The target is a tail assembly chaperone, possibly a single domain of it: MTDQPVTEAQPGPKYPHVYVQLTGQDGNAFMVMGLVQRALREAGASKEELDAYLAESMSGDYENLLRVAASWVEVG

The starting binder is a nanobody, numbered sequentially like the target: QVQLQESGGGLVQAGGSLRLSCAASGRTSDLLLTGWFRQAPGKEREFVTAISSTGYLTNYADSVKGRFTISRDNAKNTAYLQMNSLKPEDTAVYYCAGDRDVLGAYGGEYKYWGQGTQVTVSS

Folding the sequences together gives this model.
Amino acid sequence: MTDQPVTEAQPGPKYPHVYVQLTGQDGNAFMVMGLVQRALREAGASKEELDAYLAESMSGDYENLLRVAASWVEVG
Amino acid sequence: QVQLQESGGGLVQAGGSLRLSCAASGRTSDLLLTGWFRQAPGKEREFVTAISSTGYLTNYADSVKGRFTISRDNAKNTAYLQMNSLKPEDTAVYYCAGDRDVLGAYGGEYKYWGQGTQVTVSS
């Protein structure tokens, strides 16, 4: 399977095959975090990866949250 | 596991201020979100505000934006709700809630709940 996280230093999300639509949302940070959390879990991300995602998301403001989301999954 | 204890409720005149506290104890690393809900007589419990464990992310119900501020002191494992410009419509029992599951908590399904504190705003 080619669904492994990207291990090379390439621009793109760690799970490039996982898509989360954020357009049409009112920008609620917790909804964004939850949608990405669910998508990663359904794609088979490990508990360690899920914990890392959540920690990164909460380490800064809303702009950081969006940047982190885009670093883990494909966002629209 | 996690216990939540509210304090700071009481009677206040319209236009006044009140500060609620929610002290957490136990396995507080399970609290990625801490929030406040309220329930007025004859109404369903409604979301008021929430804050992430790091304090960087907050969300407010439209009815309280600009009047209420959520904050936290991580050294004390305590979240605060500063309520300013209080209105009679803010009268309710206020509940502190917490969770690790972010999506479920967004929907109001928090795992941990306090027992509630009464806030009464008189005209």

Every structure and binding effect here is computed, and none is measured.

Problem. Could you say whether the binder edits A50S+Y56L+R100G favour binding?

Solution. No, they are predicted to be unfavourable. In the parent sequence, A50 touches target F30, Y56 rests on target S59 and G60, and R100 forms a salt bridge with target D51. Glycine cannot keep that bridge, but without a reliable pose for this design, the cause stays open.

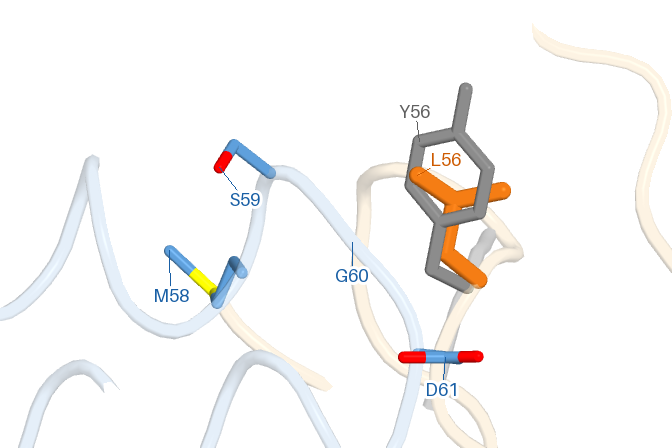
Y56L beside target M58 to D61, with the old side chain gray, the new one orange and target residues blue. In every panel, a dashed line is a polar contact in that particular model; the description keeps to bonds found in a majority of the models.

Problem. How does S52V+L57I+Y106V look for binding?

Solution. Unremarkable: predicted binding is about unchanged, and the parent stays. V52 adds target F30 to its M58 contact. I57 keeps target F30 but trades A29, M58 and D61 for L65, while V106 keeps target M31 and loses N28. Gains and losses may cancel.

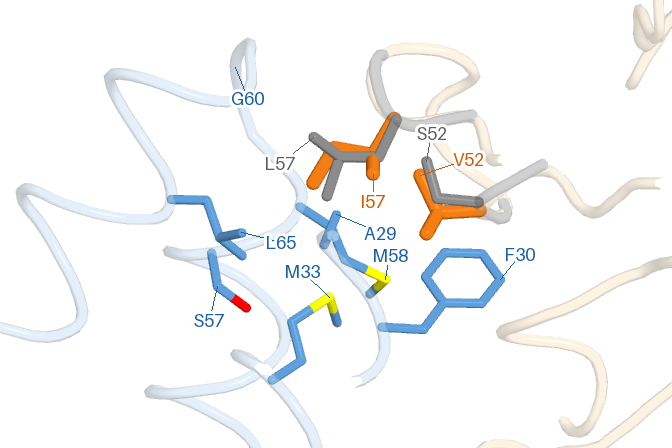
L57I and S52V near target A29, F30, M58 and L65.

Problem. Is I51A+S53G+Y106H bad news for binding?

Solution. Yes, the prediction is worse. I51 and S53 only graze target F30 and M58 respectively, while Y106 lies against target N28 and M31. Shrinking the first two might loosen CDR2, but the new placement is too uncertain to tell.

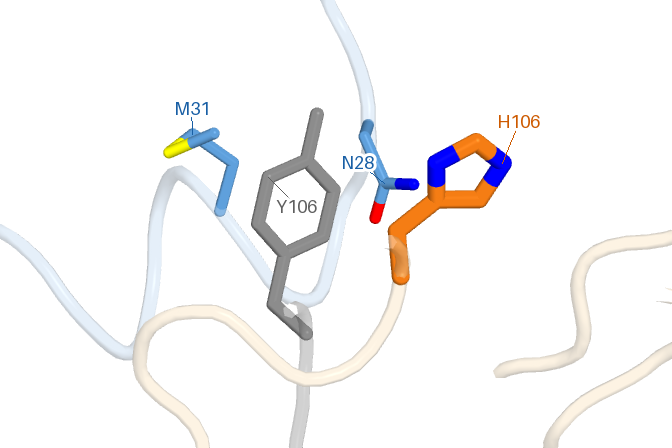
Y106H beside target N28 and M31.

Problem. Does S52A+N59L+R100H gain or lose affinity compared with the parent sequence?

Solution. It loses predicted affinity. The edits alter contacts with target M58, F30 and D51 respectively, and no dependable pose emerges. Histidine is shorter than arginine and mostly neutral, so it would probably replace the salt bridge poorly.

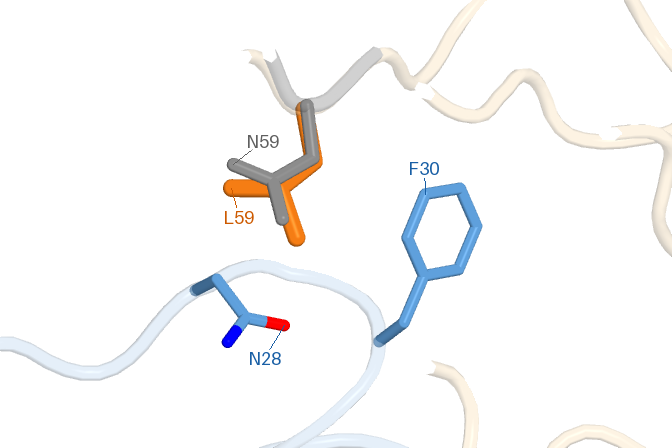
N59L beside target N28 and F30.

Problem. Would L33I+I51P+Y56L be a favourable change?

Solution. No, it is predicted to be strongly unfavourable. The parent's L33 contacts target F30, and its Y56 covers target S59 and G60. Proline at 51 removes a backbone hydrogen-bond donor and may distort the strand entering CDR2, though the unresolved pose cannot confirm this.

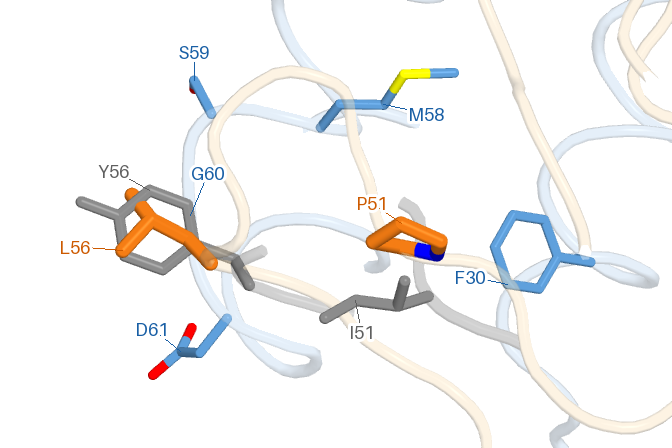
Y56L and I51P near target F30 and M58 to D61.

Problem. How does binding look with L33N+T54I+N59T?

Solution. Poor; predicted binding deteriorates, and the design has no trustworthy placement. L33 and N59 both touch target F30 in the parent, and T54 hydrogen-bonds to the target M58 backbone. Asparagine offers the ring less hydrophobic surface, and isoleucine lacks threonine's hydroxyl. Either could matter.

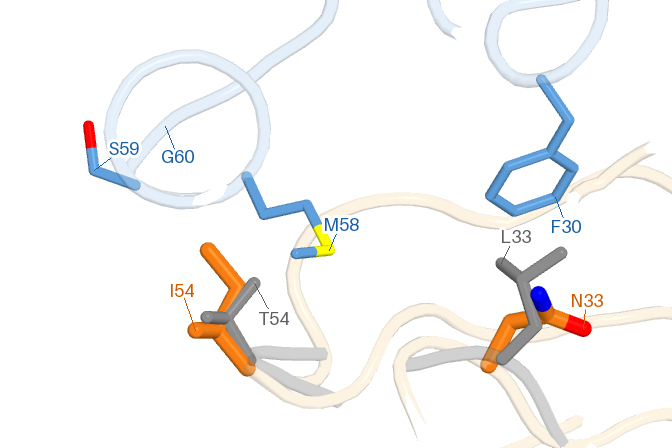
T54I and L33N, laid onto the parent's pose, near target F30 and M58.

Problem. May I ask whether I51P+Y56F+L103G is bad news?

Solution. Yes, very bad news in the model, which finds no convincing pose. Glycine removes the CDR3 side chain lying against target G34 and R38, while F56 drops only a hydroxyl. Both designs with I51P fall steeply, making it a suspect without isolating it.

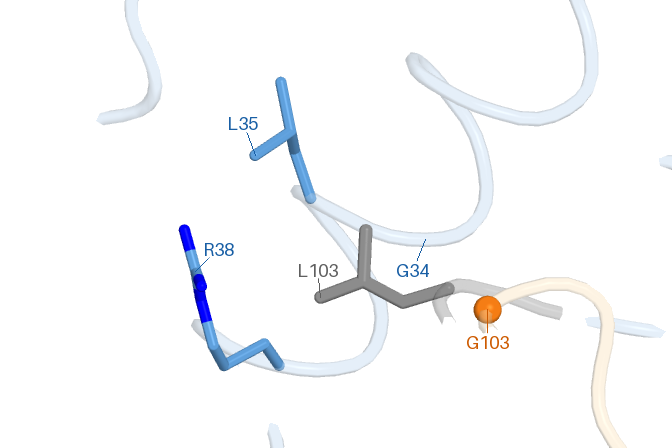
L103G, laid onto the parent's pose, near target G34, L35 and R38.

Problem. Does S53Y+V102P+A105V gain or lose affinity?

Solution. It gains greatly in predicted affinity and becomes the parent sequence. Y53 rests on target M58, which serine only brushed. P102 keeps target M33 and G34 and trades F30 for L54, while V105 reaches F30, where alanine had no steady contact. Binder L33 also gains target M58, and binder D101 hydrogen-bonds to target Q37. Fuller hydrophobic coverage plausibly helps, though the edits share the credit.

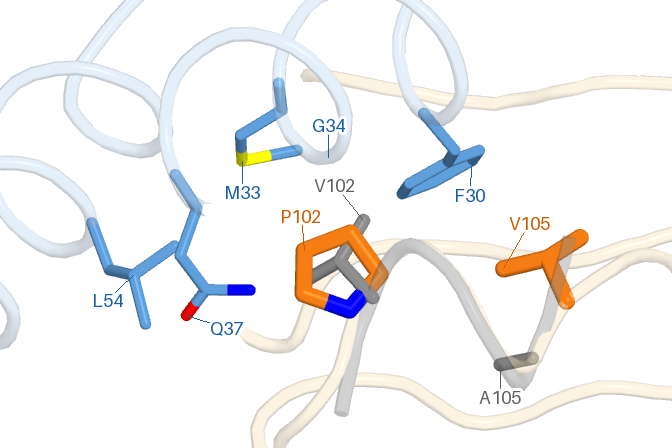
V102P and A105V near target F30, M33, G34, Q37 and L54.

Problem. Could you say whether L32W+Y53V+Y56N is favourable?

Solution. No, it is computed to be unfavourable. W32 extends beyond target M58 to D51 and L54, V53 still touches M58, and N56 hydrogen-bonds to the target backbone at M58 and S59. Binder L33 loses target M58, but the contacts do not clearly explain the decline.

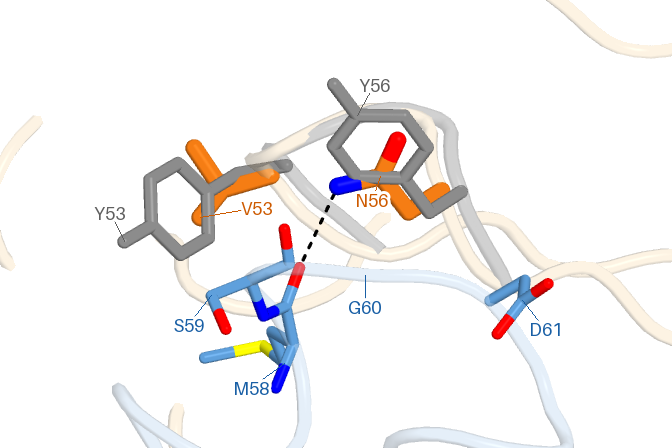
Y56N and Y53V beside target M58 to D61.

Problem. How does L33I+Y56K+Y110L look?

Solution. Promising: predicted binding improves, and all three edits carry forward. I33 keeps target F30 and M58. K56 still touches target G60 and now hydrogen-bonds to the S59 backbone. Position 110 makes no steady contact before or after. Lysine's charge may suit a loop containing target D61, although no salt bridge appears.

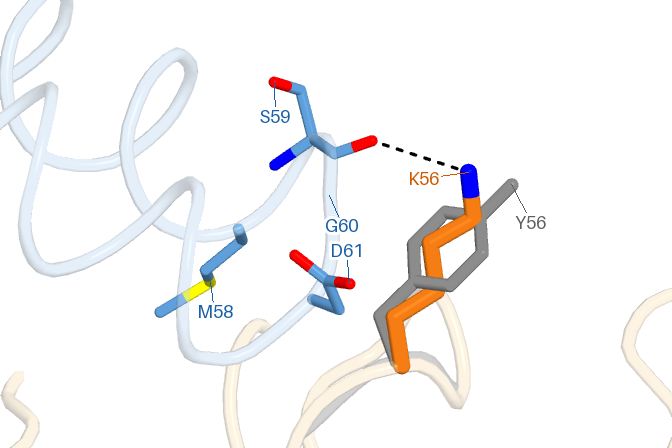
Y56K beside target M58 to D61.

Problem. Is L32D+Y53G+Y106P bad news for the binder?

Solution. Yes, predicted binding weakens. D32 sets a charge against the hydrophobic target M58, and G53 loses that methionine. P106 keeps target M31 but gives up tyrosine's F30 contact and hydrogen bond to N28. Binder I33 and L57 also lose target M58 and A29 respectively. Poorer cover of M58 may be responsible.

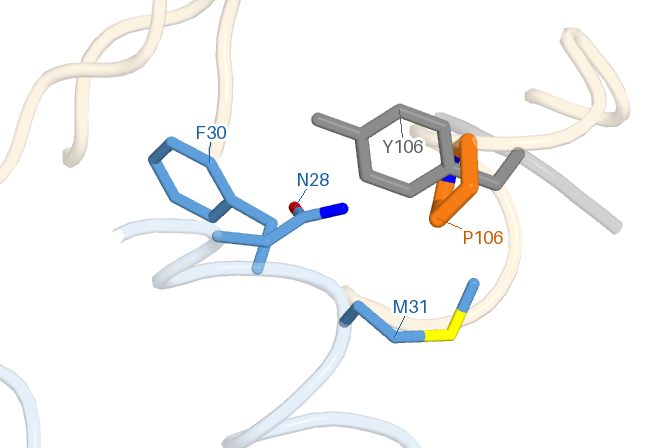
Y106P near target N28, F30 and M31.

Problem. Does K56V+L57E+D101T gain or lose affinity against the parent?

Solution. It loses a great deal of predicted affinity, and its pose is uncertain. The parent's K56 and D101 hydrogen-bond to target S59 and Q37, while L57 sits against target A29, M33, M58 and D61. Glutamate would bring a charge into mostly nonpolar surroundings beside another acid, a plausible penalty.

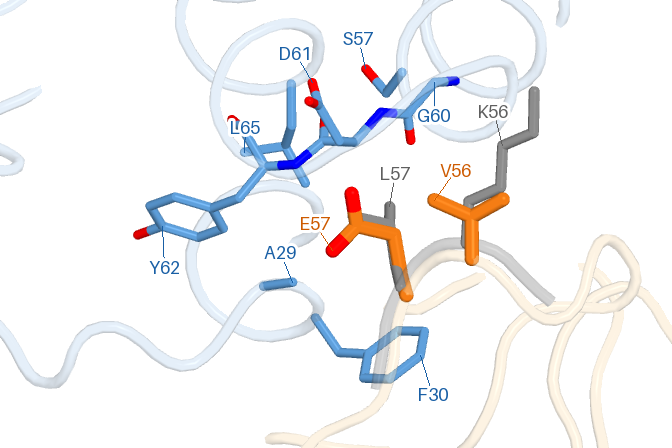
L57E and K56V near target A29, F30, G60 and D61.

Problem. Is Y106P alone a favourable change?

Solution. Yes, it is predicted to be favourable and joins the parent sequence. P106 keeps only target M31, losing N28 and F30, while binder N59 gains a hydrogen bond to the target F30 backbone. Proline may steady CDR3 or let CDR2 settle differently. The earlier decline with L32D+Y53G+Y106P therefore points to one or both of the other edits.

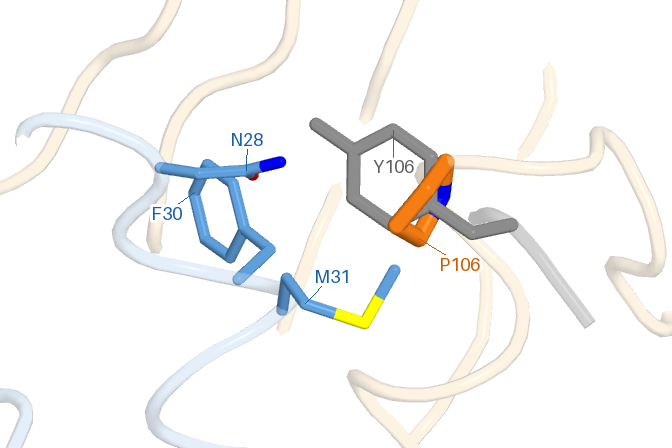
Y106P beside target N28, F30 and M31.

Problem. How does S52A+P102V+P106V look for binding?

Solution. Very poor; predicted binding deteriorates sharply. A52 and V106 keep their predecessors' contacts, while V102 loses target L54 and adds a backbone hydrogen bond to target Q37. Binder L57 shifts from target M58 to F30, and binder N59 exchanges hydrogen bonds to the target G27 and A29 backbone for one to N28. Removing both prolines may leave CDR3 less well shaped.

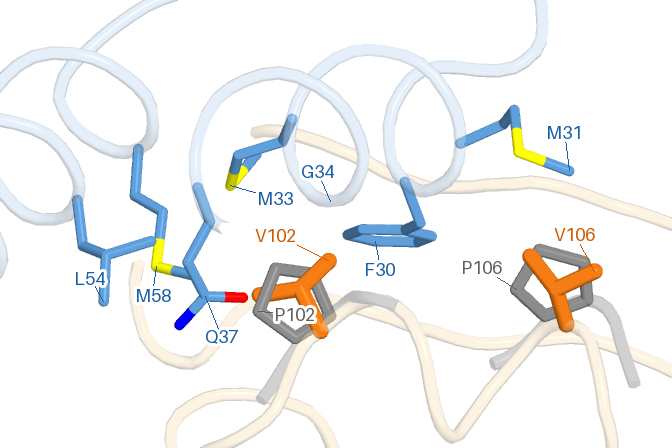
P102V and P106V near target F30, M31, Q37 and L54.

Problem. Would Y53L+L57V+V105D be bad news?

Solution. Yes, the predicted loss is large, with no credible pose. The first two edits shrink side chains touching target M58. The third puts an acid where valine meets target F30, and burying a charge against that ring would probably be costly.

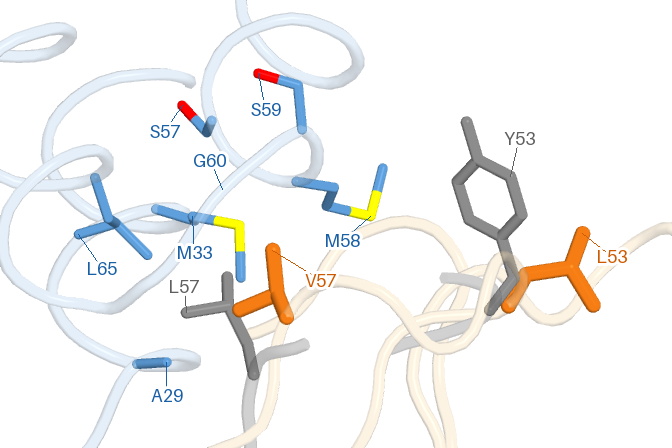
L57V and Y53L near target A29, M33 and M58.

Problem. Does S52A+Y53H+L103Y gain or lose affinity?

Solution. It gains predicted affinity and becomes the parent. Y103 adds target M31 to leucine's G34 and R38 contacts. A52 keeps target M58 but loses F30, and H53 only skims M58. Binder L57 moves from target M58 to F30, K56 trades its hydrogen bond to target S59 for packing, and N59 packs against target A29 while losing its bond to G27. Tyrosine's broader reach along the helix may help, but it is not tested alone.

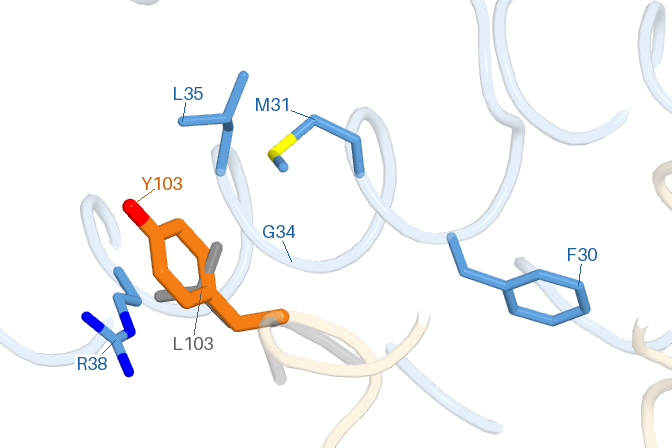
L103Y near target M31, G34, L35 and R38.

Problem. Could you say whether T54I is favourable?

Solution. No, it is predicted to be unfavourable, so T54 stays. Isoleucine still touches target M58 but cannot make threonine's hydrogen bond to its backbone. Binder K56 gains a backbone bond to target M58 yet leaves S59 and G60, while binder A52 and L57 gain target F30 and M58 respectively. These gains apparently do not make up for the hydroxyl.

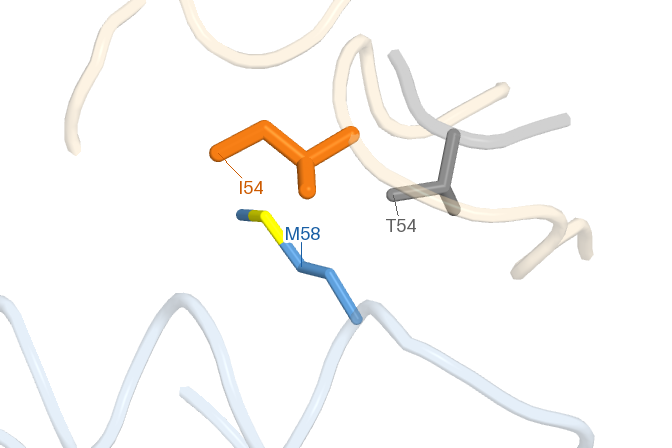
T54I beside target M58.

The best design, predicted to bind far better than the start, carries L33I+S52A+S53H+Y56K+V102P+L103Y+A105V+Y106P+Y110L: QVQLQESGGGLVQAGGSLRLSCAASGRTSDLLITGWFRQAPGKEREFVTAIAHTGKLTNYADSVKGRFTISRDNAKNTAYLQMNSLKPEDTAVYYCAGDRDPYGVPGGELKYWGQGTQVTVSS

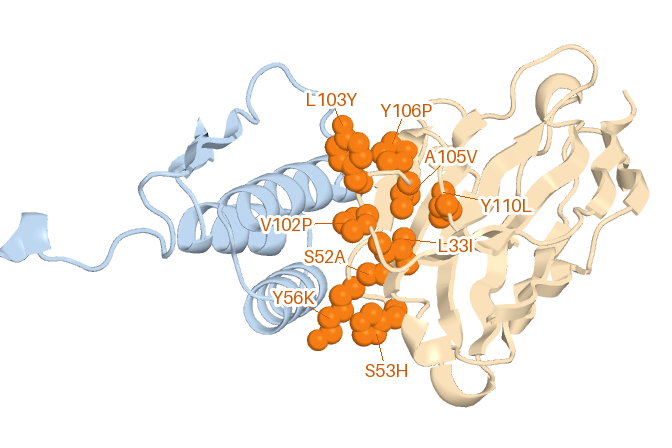
The final complex, with the target pale blue, the binder pale orange and side chains that differ from the start as orange spheres.

The predictions favour nonpolar cover for target F30 and M58, supplied by binder L32, I33, A50, A52, L57 and V105. Along the target helix from M31 to R38, they favour proline at binder positions 102 and 106 and accommodate a broad aromatic at 103. Polar links complete the modelled interface: binder T54 to the target M58 backbone, N59 to the A29 backbone, R100 to D51 and D101 to Q37, with binder K56 lying over target S59 and G60.

Single edits support only P106 and T54 directly; the other preferences are inferred from combinations. The predictions argue against losing the hydroxyl at binder position 54 and, more tentatively, against acids at 32, 57 or 105, proline at 51, glycine at 53 or 103, and replacing R100.